# A nanobody against an Erythrobacteraceae DUF4440 protein

A tryptophan on a β-strand is the landmark of this site, which spans a largely hydrophobic stretch of sheet and the neighboring helical surface. The target is a DUF4440 domain-containing protein from Erythrobacteraceae, possibly just one domain of it.

Target sequence: MQSYNAGDAEAAARHYAPDAFVFIPGQELRTGRDEIRANISRFMADPNFALAYENERLDVAASNDLAYSRGLLTVSYTDPATDAVRTIQSHYLLVMRRDPNDGWQVVQDISF

Starting nanobody: EVQLVESGGGLVQAGDSLRLSCTASGRTFSNSAIAWFRQAPGKEREFVSVILWDTGFSDYADSVRGRFSISADSAKNTVYLQMNSLKPEDTAVYYCAVSRNFNFLLRGIPSQYDHWGQGTQVTVSS

This is the structural model for those sequences.
């Protein structure tokens, strides 16, 4: 499992498209870079926050303008109800669109 | 385990082109993402480009998009970085790195990459 720091969170937020959506079960849908950056910043303020991705599949459309990445996601965080570290394993799907000027950006980020 | 050797660096003038090579030994690049990073004096290591060996998926840092091109040669187990229209700002040590657990959102994060080459110096004079 790779740990990520605050600078990593800012870098990750920049890879989201302006019209991106983030869906995490049990949470409100987040849309747009401001909401997504705020959520990432909130997680990064947790000293027990850790995130690991394991890509299992990435496919690119023949038109080279749409791609997806899916795999396994492991998240650790401080449970606010118990103050104990909790670790959750789930799956992710990223859908990415290529902008000629800005390169590949995430438009859908779905945990399940 | 894999070892990476970069080559092709040198001293050139602004506007020139250069091609860097990253060759693996010990095993092939299958199931791997191969990236170029660079580090200028007094700066942190920064992402330049990445290619996924098996799919050819590739992307670039904004500062080099349109000028640099990444490609792979499976017969030689080698990844190339073609650098065109070089600028003094491109002066850096260029590192090849490989990861088998690639995540797109973190493609520019050095800790994602398991193995690193020794680096090759590129110097662009004005």
């Amino acid at each position: 499992m790779q740990s990520y720091n605050a600078g990593d969170a800012e870098a990750a937020a920049r890879h989201y498209a302006p019209d991106a959506f983030v869906f995490i079960p049990g949470q409100e849908l987040r849309t747009g870079r401001d909401e997504i950056r705020a959520n990432i910043s909130r997680f990064m303020a947790d000293p027990n926050f850790a995130l690991a991705y394991e890509n299992e599949r990435l496919d690119v459309a023949a038109s080279n303008d749409l791609a997806y990445s899916r795999g396994l996601l492991t998240v650790s965080y401080t449970d606010p109800a118990t103050d104990a570290v909790r670790t959750i394993q789930s799956h992710y799907l990223l859908v990415m669109r290529r902008d000629p000027n800005d390169g590949w950006q995430v438009v859908q980020d779905i945990s399940f | 385990e894999v070892q990476l050797v970069e080559s092709g660096g040198g001293l050139v003038q602004a506007g020139d082109s250069l091609r860097l090579s990253c060759t693996a030994s010990g095993r092939t690049f299958s199931n791997s993402a191969i990236a170029w990073f660079r580090q200028a004096p007094g700066k942190e290591r920064e992402f330049v480009s990445v290619i996924l060996w098996d799919t050819g998926f590739s992307d670039y840092a904004d500062s080099v998009r349109g000028r640099f091109s990444i490609s792979a040669d499976s017969a030689k187990n080698t990844v190339y970085l073609q650098m065109n229209s070089l600028k003094p700002e491109d002066t850096a040590v260029y590192y090849c790195a490989v990861s088998r657990n690639f995540n797109f959102l973190l493609r520019g994060i050095p800790s994602q990459y398991d193995h690193w080459g020794q680096g090759t110096q590129v110097t662009v004079s004005s």

All structures and binding effects here are computed, and none is measured. Numbering runs sequentially along each chain, without an antibody scheme.

At the start, the binder's CDR2 lies against that tryptophan, target W104, and against target L58 and V60. CDR3 reaches across the sheet to target D8 and H15. Every edit is to the binder, and each trial builds on the incumbent, the best design so far.

## CDR3 and the CDR2 strand

Trial 1 makes the CDR3 edits F102Y, R107Y and I109N. All told, the variant is predicted to bind far more weakly. In the incumbent, F102 grazes target N55, R107 hydrogen-bonds to target H15, and I109 rests on target D8. The variant has no reliable pose, so its contacts cannot explain the drop.

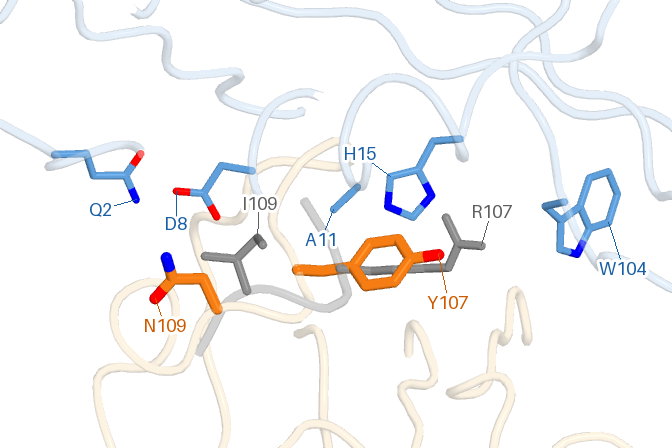
R107Y and I109N near target D8, A11 and H15, with old side chains gray, new ones orange and target residues blue. Dashes in these pictures mark polar contacts in a single prediction; some don't hold up in repeat predictions, and the text doesn't count them.

Trial 2 combines S58E, L106P and Y113H, and the predicted verdict is strongly destabilizing for binding. Binder S58 has a backbone hydrogen bond to target W104, L106 leans on target Y4, and Y113 makes no lasting contact. Proline could distort CDR3, but with the variant's placement uncertain, that is a guess.

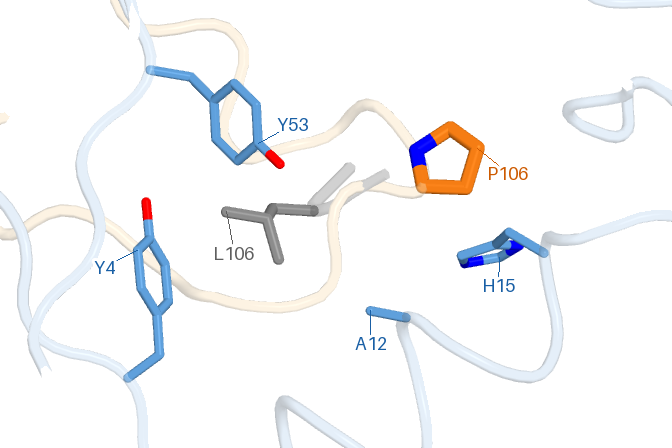
L106P laid onto the incumbent's pose, near target Y4, A12, H15 and Y53.

With F104G, L105F and I109E in trial 3, predicted affinity is greatly reduced, and again no dependable pose emerges. Binder F104 normally covers target M96 and W104 through V106, while L105 sits against target Y16, L94 and V106. Plausibly, glycine gives up nonpolar surface, phenylalanine crowds its space, and glutamate at 109 repels target D8.

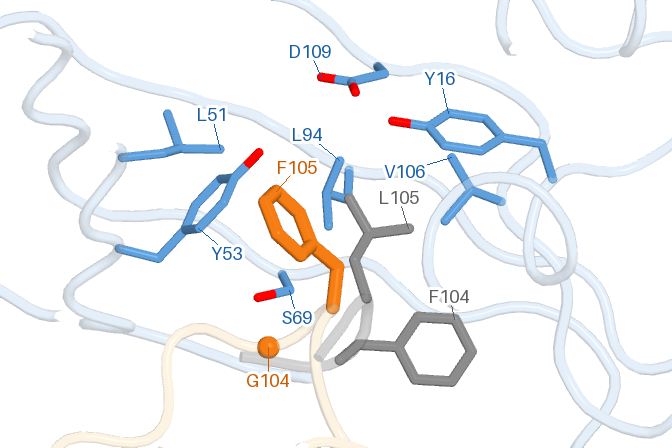
L105F and F104G laid onto the incumbent's pose, near target Y16, Y53, L94 and V106.

## Target L58 and the area around Y53

Trial 4 pairs L52H in CDR2 with Q112E in CDR3. The change is predicted to help binding greatly, and this variant becomes the incumbent. H52 keeps the leucine's contact with target L58. Where Q112 only brushed target Q2, E112 hydrogen-bonds to target Q2, Y4 and Y53, and a carboxylate is a good acceptor for such amide and hydroxyl donors.

Binder F57 also gains target A67 and M96, and binder D62 no longer sits near the like-charged target D102. The glutamate's bonds are the likeliest explanation, though neither edit is tested alone.

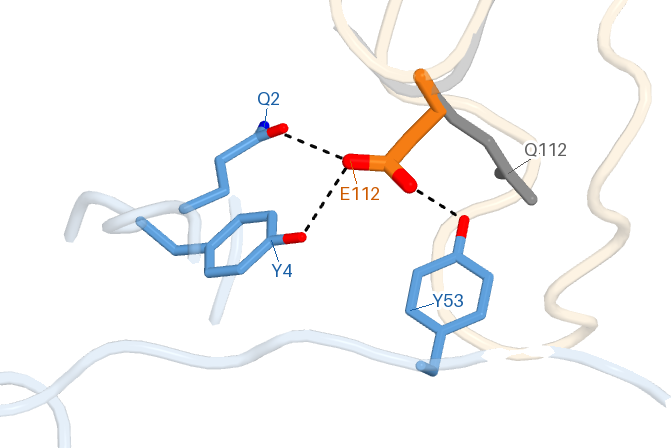
Q112E with target Q2, Y4 and Y53.

Trial 5 tries H52I and E112W. Overall, the variant is expected to bind much more weakly. I52 hardly reaches target L58, and W112 lies against target Q2, L51 and Y53 without the glutamate's hydrogen bonds. This suggests that bulk cannot replace polar pairing here.

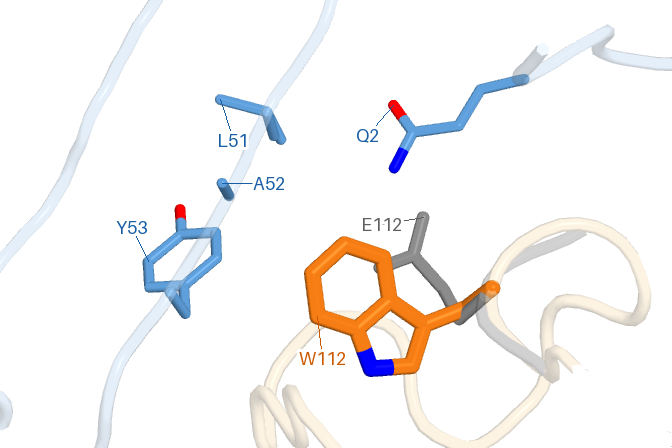
E112W near target Q2, L51 and Y53, with the old binder laid onto the new pose.

## The middle of the sheet

For N103R and F104L in trial 6, the computed verdict is heavily destabilizing. N103 touches only target Y53, whereas R103 adds target Y92 and L94, hydrogen bonds to target Y16 and Y53, and a salt bridge to target D109. L104, however, merely skims target L94 and M96. Looser packing, or the cost of burying arginine, may outweigh the new bonds.

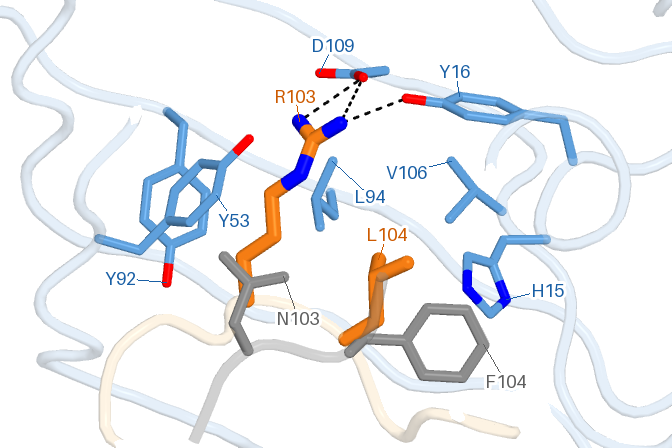
F104L and N103R among target Y16, Y53, Y92, L94 and D109.

After F102L and N103R in trial 7, modelled affinity falls sharply. Binder F102, now on target L58, and N103, on target Y53, give way to a variant that cannot be placed confidently. Arginine loses even with F104 intact, which casts suspicion on it without isolating it.

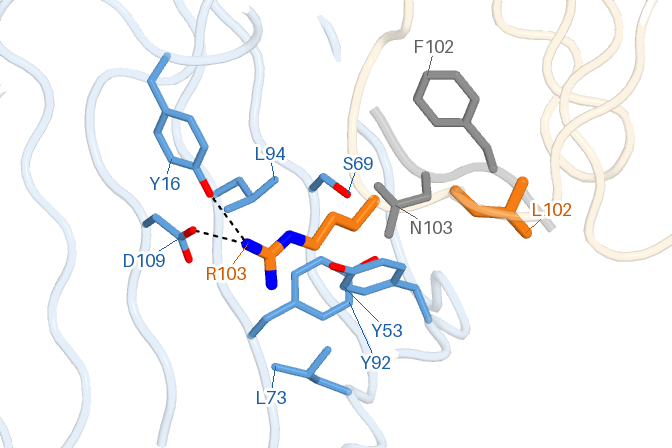
N103R and F102L near target Y16, Y53, Y92 and D109.

Trial 8 brings F57N, N101L and S111R, a change predicted to hurt binding badly. The incumbent's F57 spans target L58, V60, A67, M96 and W104. Its N101 hydrogen-bonds to the target backbone at Y53 and N55, and S111 bonds to target Q2. No trustworthy pose results, but asparagine seems ill-suited to a greasy patch, and a leucine side chain cannot hydrogen-bond.

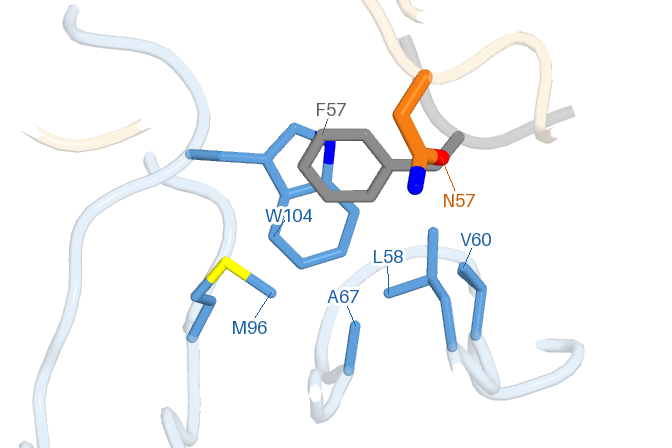
F57N beside target L58, V60, A67, M96 and W104.

## Between the target's strands and helices

Trial 9 introduces H52Y, G56D and L106N. On balance, the variant is predicted to bind more weakly. Y52 keeps target L58 and adds a hydrogen bond to target N55, while D56 grazes target N64 where glycine had no steady partner. N106 largely gives up the leucine's packing on target Y4 and Y53, and binder D59 loses its bond to target W104. Those losses probably outweigh the gain.

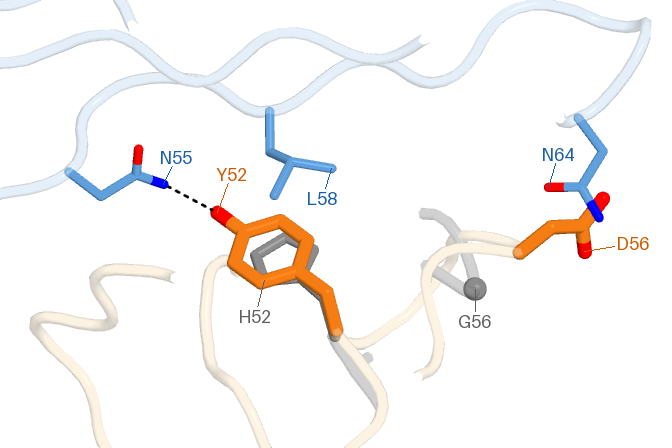
H52Y and G56D with target N55, L58 and N64.

Trial 10 is F102I with L105G, and the modelled effect on binding is strongly destabilizing. Residue 102 moves from target L58 to N55. Glycine at 105 has only glancing contacts where leucine pressed against target Y16 and L94, likely leaving a hydrophobic hollow unfilled.

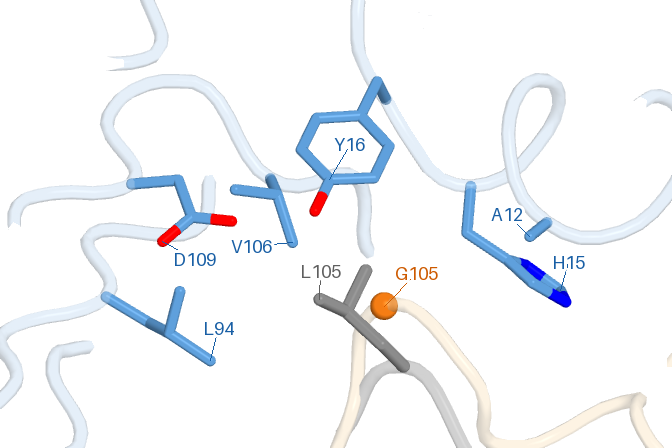
L105G near target A12, H15, Y16, L94 and V106.

Following D59S, L106P and S111N in trial 11, predicted affinity is much lower. The replaced residues engage target W104, the Y4 and Y53 pair, and Q2, respectively. As with the earlier L106P variant, the pose is unreliable, so the cause stays open.

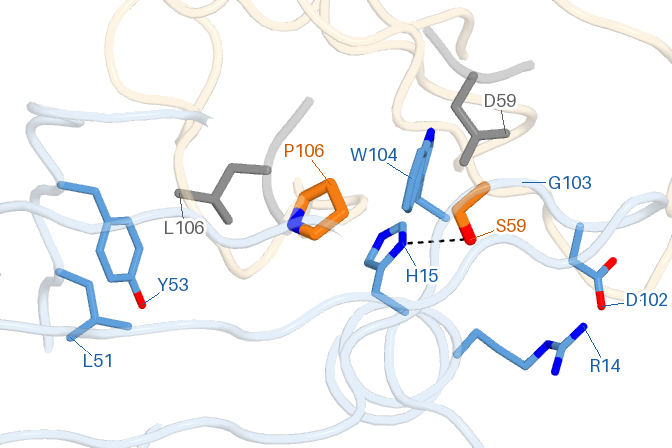
L106P and D59S near target H15, Y53, G103 and W104.

Trial 12 makes T55S, D59Y and R107H, and the change is expected to hurt binding. S55 stays on target L58. Y59 lies against target H15 and W104 but lacks the aspartate's bond to the W104 backbone, and binder S58 loses its own bond to that residue. H107 touches target H15 without the arginine's hydrogen bond. Weaker pairing along the target strand is a plausible cause.

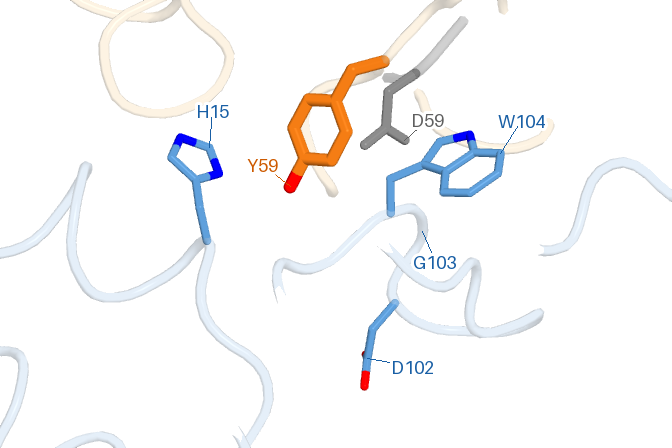
D59Y beside target H15, D102, G103 and W104.

## The target's N-terminal end

Trial 13 combines N101D, L105A and R107S. Taken together, they give a variant predicted to bind far more weakly. The pose shifts, and D101 bonds to the target backbone at M1 instead of Y53 and N55, perhaps because aspartate lacks asparagine's donor group. A105 loses the leucine's hold on target Y16 and L94, while S107 still bonds to target H15.

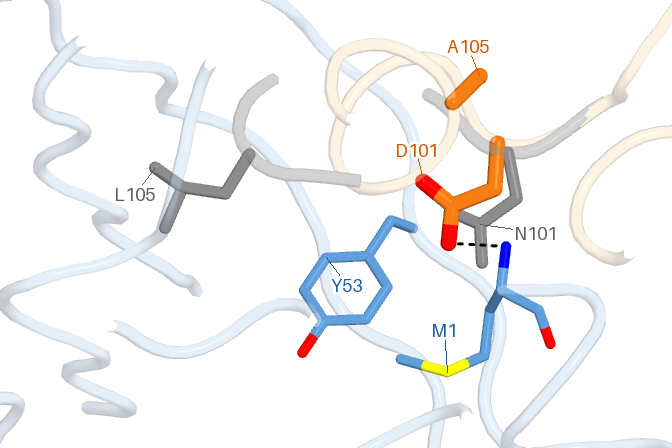
N101D and L105A with target M1 and Y53, the old binder laid onto the new pose.

For R107S and S111K in trial 14, the predicted verdict is roughly neutral, and the incumbent stays. S107 barely reaches target H15. K111 trades serine's bond to target Q2 for backbone bonds at Q2 and S3, plus packing on Q2 and Y4. Either the effects cancel or both positions are tolerant.

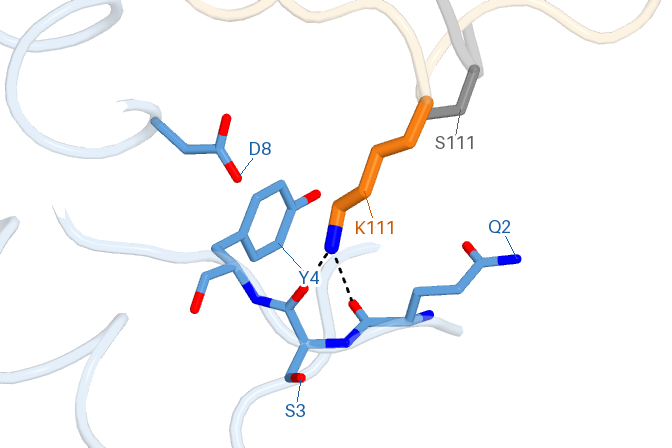
S111K with target Q2, S3, Y4 and D8.

## The patch around target M96

With F57D and D59G in trial 15, computed affinity drops steeply. The edits remove the ring on the target's L58, V60 and M96 patch and the side chain bonded to target W104. There is no credible pose to inspect, but a charge on that nonpolar surface is probably costly.

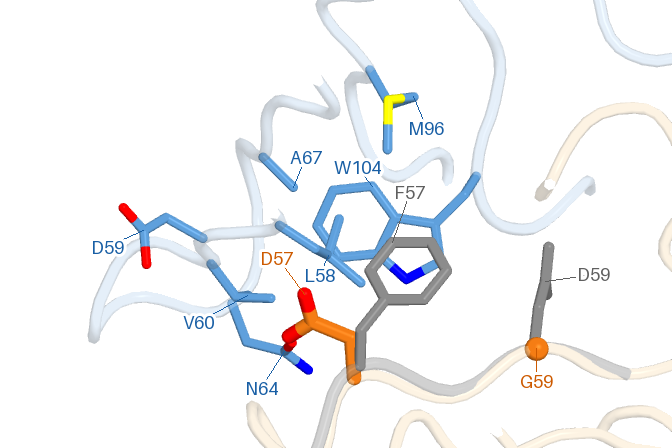
F57D and D59G laid onto the incumbent's pose, near target L58, V60, M96 and W104.

Trial 16 brings T55S, N103H and F104P. The change is predicted to help binding, and all three edits carry forward. S55 keeps target L58. H103 extends asparagine's contact with target Y53 to Y92 and L94, without arginine's obligatory charge. P104 keeps target M96 and trades W104 through V106 for S69 and L94. Proline may also brace the loop, as glycine and leucine would not, though the credit cannot be divided.

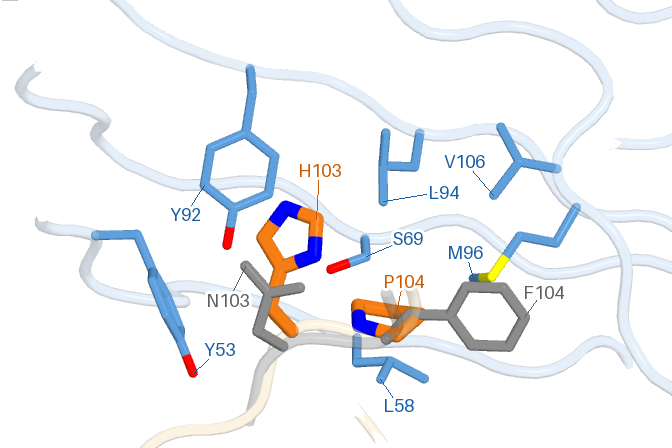
F104P and N103H against target Y53, S69, Y92, L94 and M96.

Trial 17 pairs F57L with L105F. All told, the variant is predicted to bind much more weakly. L57 keeps target L58, V60 and W104 but loses M96. F105 retains the leucine's partners and adds target Y53, yet binder I109 and S111 lose their contacts. The larger ring may be pushing that end of CDR3 away.

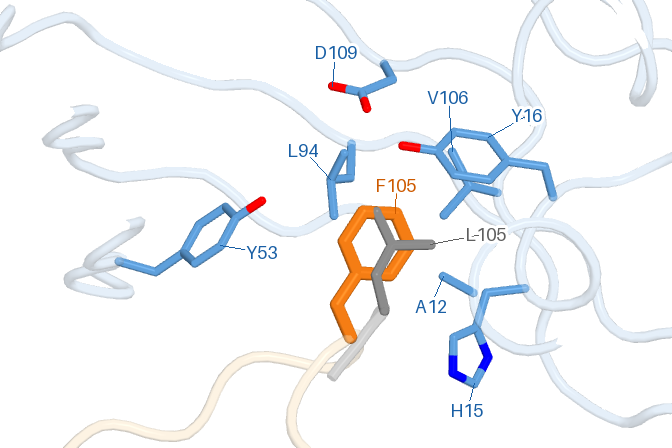
L105F among target H15, Y16, Y53, L94 and V106.

## What this target wants

The best design comes from trial 16 and carries L52H, T55S, N103H, F104P and Q112E. It has a confidently modelled interface and is predicted to bind far more strongly than the start.

Final nanobody: EVQLVESGGGLVQAGDSLRLSCTASGRTFSNSAIAWFRQAPGKEREFVSVIHWDSGFSDYADSVRGRFSISADSAKNTVYLQMNSLKPEDTAVYYCAVSRNFHPLLRGIPSEYDHWGQGTQVTVSS

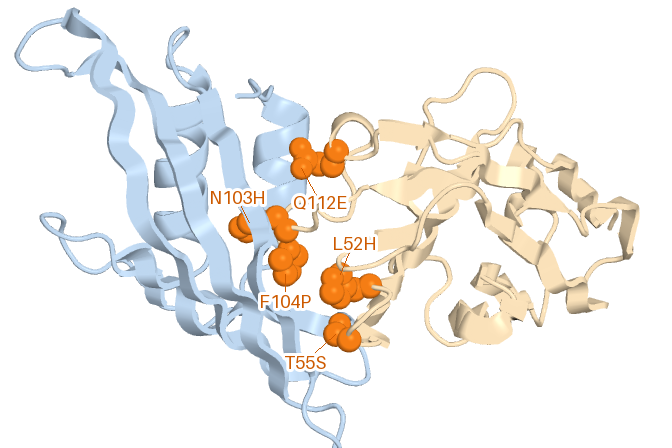
The whole final complex, target pale blue and binder pale orange, with side chains that differ from the start as orange spheres.

The predictions favor a hydrophobic center with hydrogen bonds around it, though every trial bundles edits, so single-position preferences are inferences. In the center, they favor binder F57 over target L58, V60, M96 and W104, and binder L105 against target Y16 and L94. Binder H103 and P104 suit the sheet around target Y92, L94 and M96, and binder L106 suits target Y4 and Y53.

Around that center, they favor binder E112 as an acceptor for target Q2, Y4 and Y53, with H52 resting on target L58. Binder N101 bonds to the target backbone at Y53 and N55, and binder S58 and D59 pair with target W104. Binder positions 107 and 111 may have some latitude.

The predictions disfavor variants with a smaller or polar residue at binder position 57, a smaller or bulkier one at 105, arginine at 103, proline at 106 or tryptophan at 112. Extra contacts, even a salt bridge, do not guarantee better predicted binding when existing packing or hydrogen bonds are lost.